# Tuning a minibinder against a Halanaeroarchaeum signal transduction protein

The binder covered a patch on a Halanaeroarchaeum signal transduction protein formed by one face of a helix, a short stretch of strand and the neighboring loops. That surface mixed exposed hydrophobic side chains with acidic and basic ones.

Target sequence: MAQLTLRDVMTREFVGVSPSDTVVGAVRLIREEGGYNAVVLQGREPKGVLTAGDVLDALAAGEDVETRTVGDVMQTDAPSLSPDVDIGEAATTMLSTDSDVVLVNGDDGLLGIVTARELARYTWGRTNRSDQRPDELNEELGEQTATATEEYSTQSICEVCGSLSHDLVNVNGQLLCPDCREV

Starting binder, 67 residues: SIAEKIIEEALEKLRSSGDEEEVLEIVREAVEKGDMDFLDFQDLIQFIPMGPFKFKLIKVYKEAKNQ

Predicted structure:
């Protein structure tokens, strides 16, 4: 059974910032773009990542984020994985390194990034029928502990034909089964 | 590359005249024609100080890319 890889799910047009940007300036850009993270670039080389956690850490340490630079607060040890790595391995890497972002590097450099939020979409939300949004999702009255959704999360629904499949690939923003994508 | 020449032209116009509107148009046309991809755009944007003009450039890039 083919698994989704980072190539299938990665964000190719990430937010880019420079090491010399102020933290506040970078945060404004990140939030204007609707995200929580940026890749710190020097030329085309990823020097690190700036995450919401990094900003929180700087604030908690009493640092002046209006004068501190991205280079001063960024993570330089974000995981870097091949685009051929599956999303399960990427999720394991994020947990083991306590990282919210993985860089996806190919032979010619940075291809994109994957965030924990995006992985949850493919492993939890899609297989937990989040697109269907059952009216009684999260039975907070005691039934939401039916974590059988983890078993459920090994399959997702093809957005064209509605079939359950283990082998869905994101094509132009849609998850398609093998029959619908004619691979 | 053609993208490198476009970036040089844009930066030269900013340095010489400061004509931000012309640079926005240069970028829009380059992206619409497929002459400037995302990484090319990142090469350009790294020379632009954080501020309103950078945000306008990003908006123009996204609008042009979605054409």
């Amino acid at each position: 059974m083919a698994q989704l890889t980072l190539r299938d799910v990665m964000t190719r047009e990430f937010v880019g910032v420079s090491p010399s940007d102020t933290v506040v300036g970078a945060v404004r850009l990140i939030r204007e773009e609707g995200g929580y993270n940026a890749v710190v670039l020097q030329g085309r080389e990823p020097k690190g990542v700036l995450t919401a956690g990094d900003v929180l850490d700087a604030l908690a340490a009493g640092e002046d984020v209006e004068t501190r630079t991205v280079g001063d607060v960024m993570q330089t040890d974000a995981p870097s994985l091949s685009p051929d790595v599956d999303i399960g391995e990427a999720a394991t890497t994020m947990l083991s390194t306590d990282s919210d972002v993985v860089l996806v590097n190919g032979d010619d450099g940075l291809l994109g990034i994957v965030t924990a939020r995006e992985l949850a979409r493919y492993t939890w939300g899609r297989t937990n029928r989040s697109d269907q949004r059952p009216d009684e999702l999260n039975e907070e009255l005691g039934e939401q502990t039916a974590t059988a959704t983890e078993e459920y999360s090994t399959q997702s629904i093809c957005e064209v034909c509605g079939s359950l499949s283990h082998d869905l690939v994101n094509v132009n923003g849609q998850l398609l089964c093998p029959d619908c994508r004619e691979v | 590359s053609i993208a490198e020449k476009i970036i040089e032209e844009a930066l030269e116009k900013l340095r010489s005249s400061g004509d931000e509107e012309e640079v926005l148009e240069i970028v829009r046309e380059a992206v619409e024609k497929g002459d400037m991809d995302f990484l090319d755009f990142q090469d350009l944007i790294q020379f632009i100080p954080m501020g309103p003009f950078k945000f306008k450039l990003i908006k123009v890039y996204k609008e042009a890319k979605n054409q």

All structures and binding outcomes here were computational predictions, and none came from an assay. Each step began from the running best, initially the starting design, and every substitution was in the binder.

## Step 1: F55R

Binder Phe55, in helix 4, lay against target Arg28 and Leu29. With F55R, engagement with the target was predicted to be severely impaired, and the substitution was dropped. The arginine formed a salt bridge with target Glu32 but left Arg28 and Leu29, and the new charge pair apparently could not repay the lost packing.

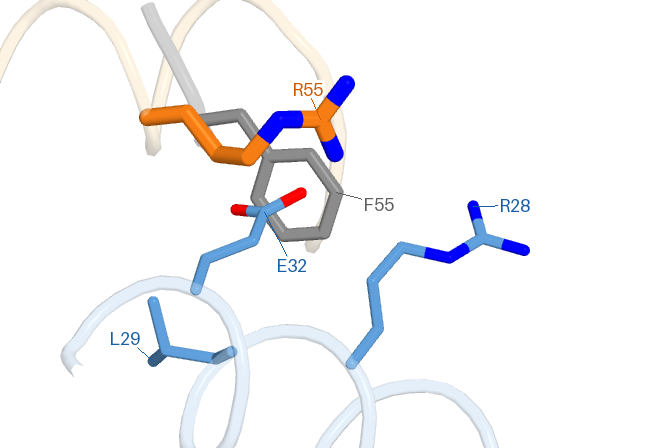
F55R near target Arg28, Leu29 and Glu32, with the old side chain gray, the new one orange and target residues blue. Throughout, dashed lines are the polar contacts of just the one model drawn; only those that persist from model to model count as bonds in the text.

## Step 2: K65R

Lys65, near the end of binder helix 4, only grazed target Glu13. The K65R binder was a comparable predicted hit to the running best, so lysine stayed. Arginine packed against Glu13 and made a salt bridge, but exposed ion pairs compete with water, which may explain the lack of gain.

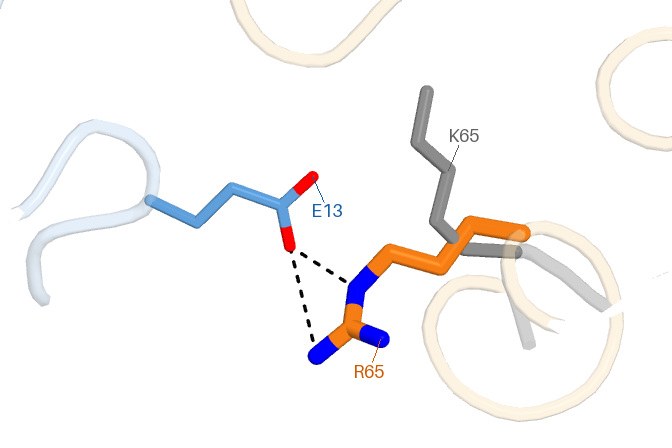
K65R beside target Glu13.

## Step 3: F38T

Phe38, in binder helix 3, rested on target Glu13 and Phe14. F38T yielded a binder predicted to grip much less firmly than the running best, and it was discarded. The model could not place it reliably. Threonine is probably too small and polar to replace a ring covering that loop.

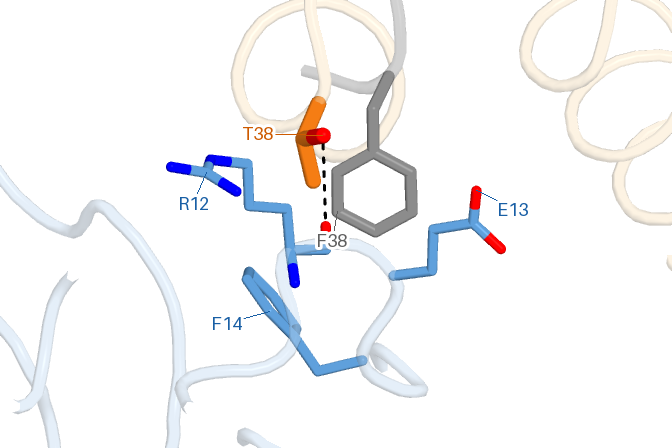
F38T near target Arg12, Glu13 and Phe14.

## Step 4: Q46N

Gln46, in binder helix 3, touched target Gly43 and hydrogen-bonded to its backbone. Against the running best, Q46N lost on predicted affinity and was not kept. Asparagine, one methylene shorter, settled on target Ser18, apparently unable to reach the backbone. Target Arg44 also exchanged its salt bridge with binder Asp43 for one with binder Asp37.

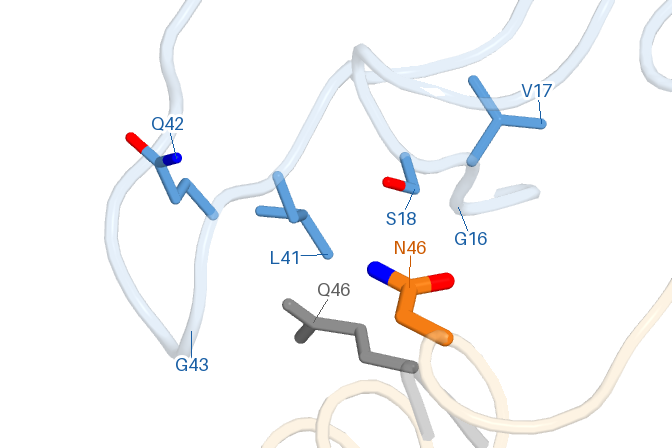
Q46N near target Ser18, Leu41 and Gly43.

## Step 5: Q42M, Q46L and K65L

Binder Gln42, in helix 3, leaned on target Leu41, while Gln46 held the Gly43 backbone and Lys65 brushed Glu13. With these substitutions, engagement was expected to be badly impaired, and none was retained. No dependable binding arrangement emerged. Leucine's side chain cannot make Gln46's hydrogen bond, but the blame could not be assigned to any one position.

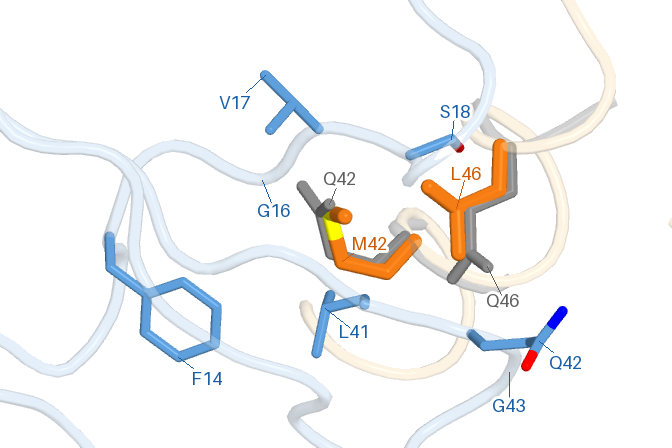
Q46L and Q42M, laid onto the earlier design's pose, near target Phe14, Leu41 and Gly43.

## Step 6: L39M, I58V and K62R

Leu39, in binder helix 3, contacted target Arg44. In helix 4, Ile58 sat on target Leu29 and Lys62 paired with target Glu33. The triple variant was a stronger predicted hit and became the running best.

Met39 stayed on Arg44, and Val58 touched Glu33 as well as Leu29. Arg62 formed salt bridges with Glu13 and Glu33 and hydrogen-bonded to the Glu13 backbone. Arginine's broad guanidinium group suits a site with several acceptors, though this step could not apportion the credit.

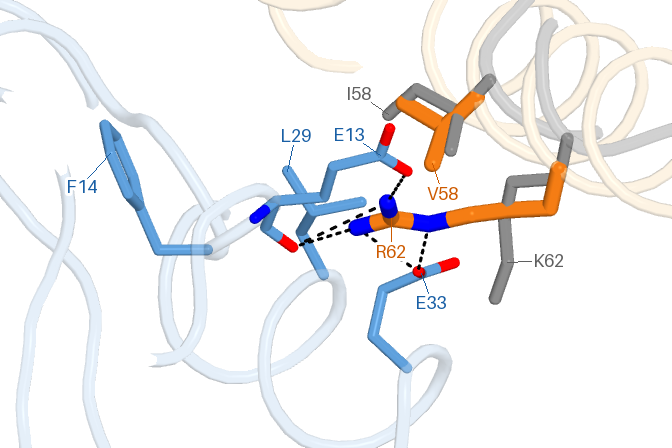
K62R and I58V near target Glu13, Leu29 and Glu33.

## Step 7: V58I

Binder Val58 contacted target Leu29 and Glu33. Restoring isoleucine yielded a binder predicted to grip less firmly than the running best, so valine stayed. Ile58 touched only Leu29, and binder Arg62 lost its salt bridge and hydrogen bond to target Glu13. The smaller valine may have left room for the arginine, one helical turn away, to settle.

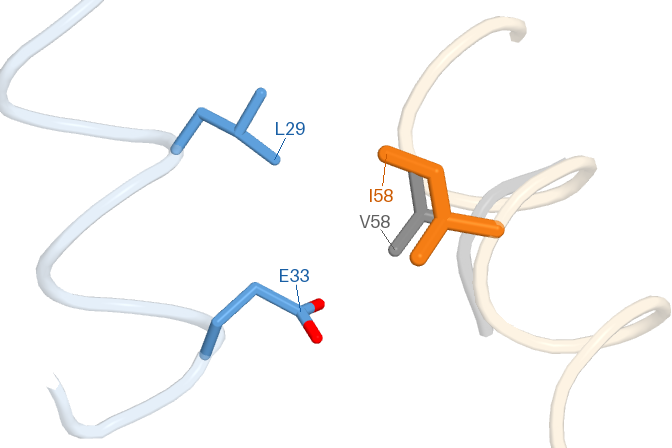
V58I near target Leu29 and Glu33.

## Step 8: D43Y, Q46M and K65N

Binder Asp43, in helix 3, paired with target Arg44, Gln46 bonded to the Gly43 backbone, and Lys65 by now formed a salt bridge with Glu13. This variant lost to the running best on computed affinity and was set aside.

Tyr43 lay on target Gly43 and Arg44, Met46 moved to Val17, Ser18 and Leu41, and Asn65 hydrogen-bonded to Glu13. Binder Met39 and Val58 lost contact with Arg44 and Leu29, respectively. Together, the substitutions seem to have traded well-matched polar interactions for less useful packing.

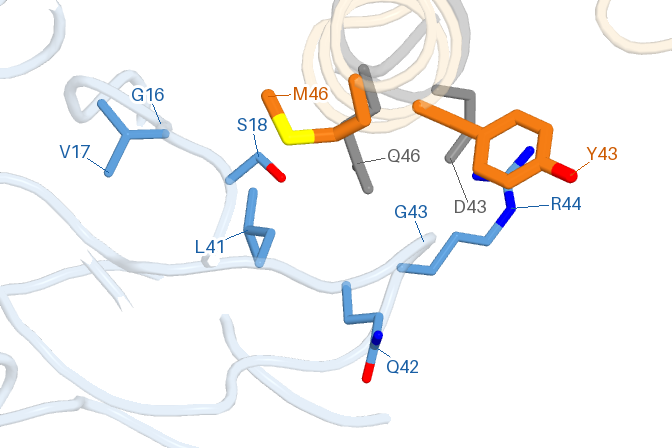
Q46M and D43Y near target Val17, Ser18, Leu41, Gly43 and Arg44.

## Step 9: E32L, D43E and K54R

Binder Glu32, in helix 2, had no persistent target contact. Asp43 paired with target Arg44, and Lys54, in helix 4, skimmed target Asp21. With these substitutions, predicted engagement was roughly preserved, and the running best stood.

Leu32 remained off the interface and Glu43 kept the salt bridge. Arg54 paired with Asp21 and hydrogen-bonded to the target Gly16 backbone. The contacts did not explain why these additions brought no gain.

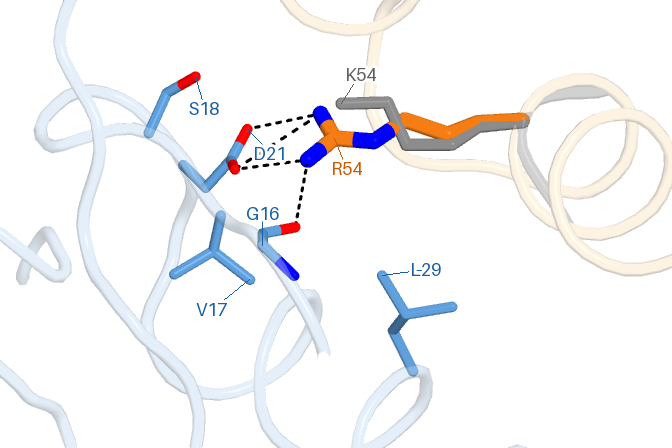
K54R near target Gly16, Asp21 and Leu29.

## Step 10: R62L

Binder Arg62 linked target Glu13 and Glu33. The R62L binder was a far weaker predicted hit than the running best and was rejected. Its position on the target was uncertain. Leucine offers neither charge nor side-chain hydrogen bonds, so it probably left those carboxylates poorly compensated.

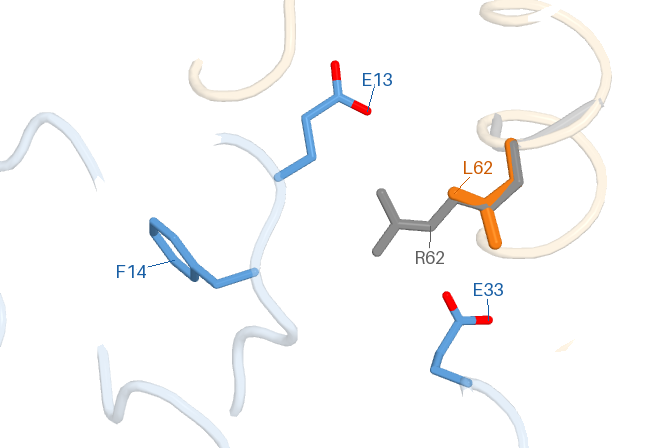
R62L, laid onto the earlier design's pose, near target Glu13, Phe14 and Glu33.

## Step 11: Q42L

Binder Gln42 rested against target Leu41. Q42L yielded a binder expected to grip far less firmly than the running best, so glutamine remained. Leucine contacted target Phe14 instead. Its branched shape may have fitted poorly, but the contacts alone did not account for so large a drop.

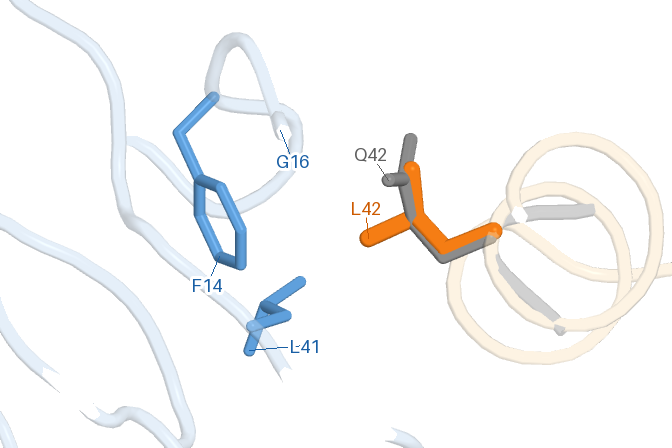
Q42L near target Phe14, Gly16 and Leu41.

## Step 12: F38L, Q42N and M50F

Binder Phe38 covered target Glu13 and Phe14, Gln42 touched Leu41, and Met50, in a loop, lay across Asp21, Gly25 and Leu29. Against the running best, this variant lost heavily on predicted affinity and was dropped. The model found no convincing placement. Shrinking two contact residues while enlarging another plausibly spoiled the fit, though their effects were not separated.

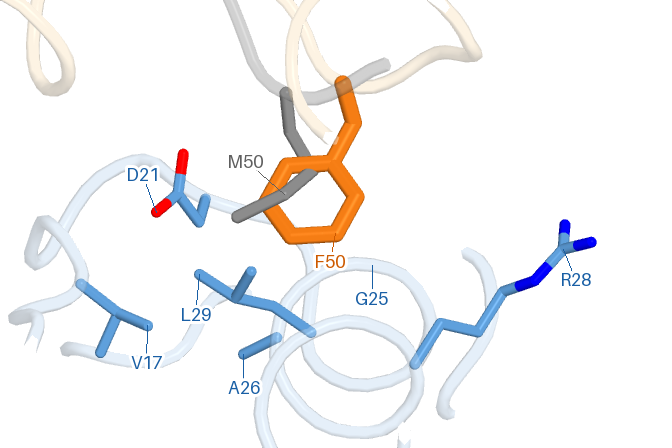
M50F near target Asp21, Gly25 and Leu29.

## Step 13: M50Q

Binder Met50 stretched over target Asp21, Gly25 and Leu29. With M50Q, engagement was predicted to be about preserved, and methionine stayed. Glutamine kept those contacts and added a hydrogen bond to Asp21, while binder Val58 slipped off Leu29. A long, unbranched shape may have mattered more here than hydrophobicity.

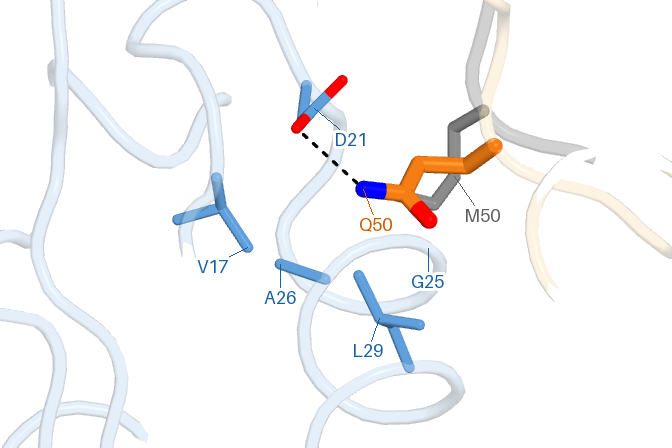
M50Q near target Asp21, Gly25 and Leu29.

## Step 14: Q46I

Binder Gln46 still hydrogen-bonded to the target Gly43 backbone. The Q46I binder was a much weaker predicted hit than the running best and was not adopted. Isoleucine merely brushed target Val17, Ser18 and Leu41. Together with Q46N, this suggested that the position needed both reach and a polar tip.

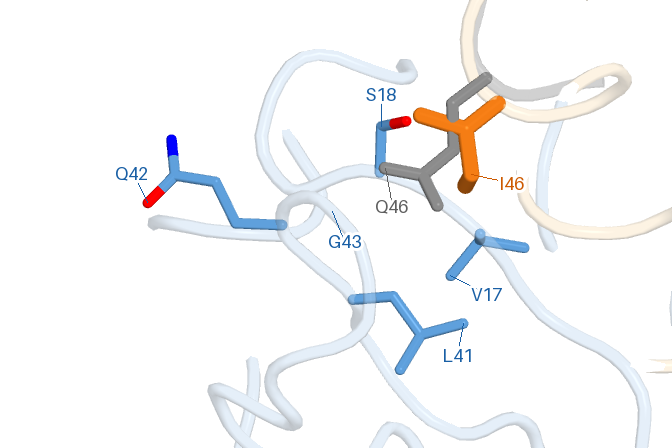
Q46I near target Val17, Ser18, Leu41 and Gly43.

## Step 15: K54E

Binder Lys54 made only glancing contact with target Asp21. K54E yielded a binder predicted to grip far less firmly than the running best, and lysine was retained. No reliable complex was modelled. Repulsion from Asp21 was a likely cause, since charge acts even without close packing.

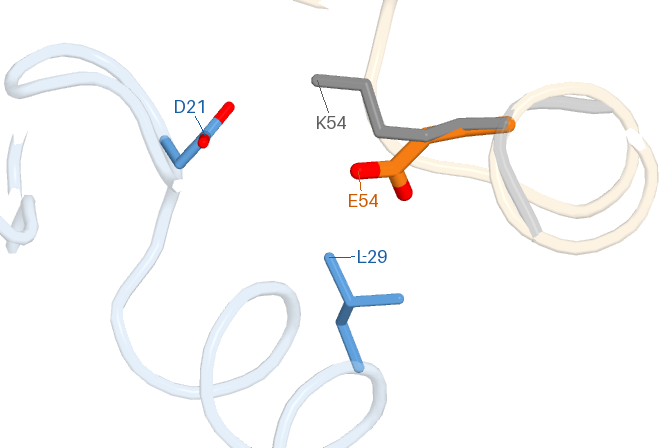
K54E, laid onto the earlier design's pose, near target Asp21 and Leu29.

## Step 16: F55R

Binder Phe55 still lay on target Arg28 and Leu29, now in a design carrying Met39, Val58 and Arg62. The F55R variant won on predicted affinity and became the running best.

Unlike in step 1, arginine kept the packing on Arg28 and Leu29 while adding the salt bridge to target Glu32. The step 6 substitutions presumably allowed this fit, although which one mattered was unresolved. A substitution's value evidently depended on the rest of the binder.

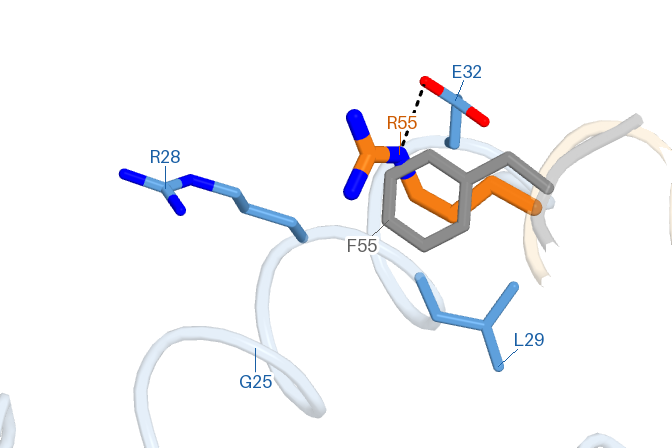
F55R near target Gly25, Arg28, Leu29 and Glu32.

## Step 17: R55K

Binder Arg55 lay along target Arg28 and Leu29 and paired with Glu32. With R55K, engagement was predicted to be impaired, so arginine stayed. Lysine kept the salt bridge but lost Arg28 and Leu29, suggesting again that charge alone was insufficient here.

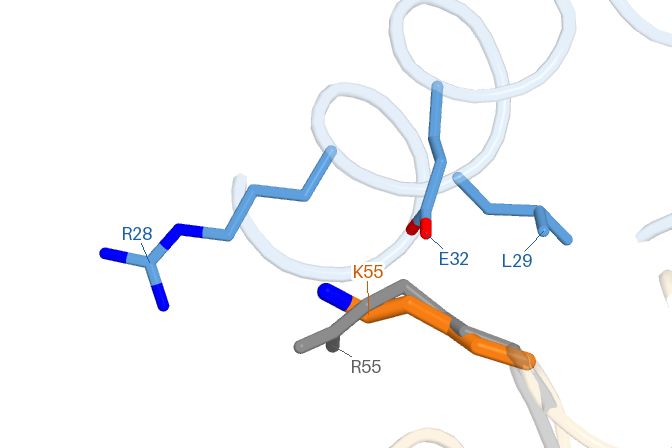
R55K near target Arg28, Leu29 and Glu32.

## What this target wants from a binder

The overall best came from step 16. It carried L39M, F55R, I58V and K62R, had a confidently modelled interface, and was predicted to bind far better than the starting design.

Final binder: SIAEKIIEEALEKLRSSGDEEEVLEIVREAVEKGDMDFMDFQDLIQFIPMGPFKRKLVKVYREAKNQ

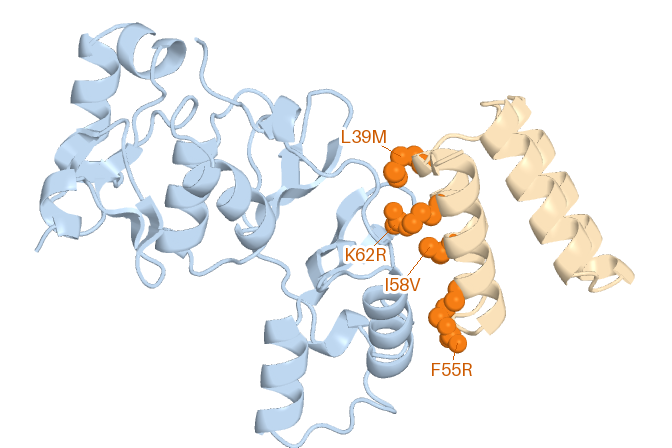
The final complex, with the target pale blue, the binder pale orange and side chains that differ from the start as orange spheres.

On binder helix 3, the predictions favored a large ring at 38 over target Glu13 and Phe14, glutamine at 42 against Leu41, and glutamine at 46 reaching the Gly43 backbone. Binder Met39, Asp40 and Asp43 surrounded target Arg44, and either acid seemed acceptable at 43. In the loop, methionine or glutamine suited position 50.

On helix 4, they favored valine at 58 over target Leu29 and a positive charge at 62. In the final model, binder Arg62 paired only with Glu33, while Tyr61 and Lys65 contacted Glu13. Arginine was preferred at 55, provided it packed on Arg28 and Leu29 as well as reaching Glu32.

The predictions argued against a small polar residue at 38, branched hydrophobic residues at 42, 46 or 62, a shortened side chain at 46, and an acid at 54 facing target Asp21. Added salt bridges were no guarantee of better predicted binding, especially when existing packing was lost.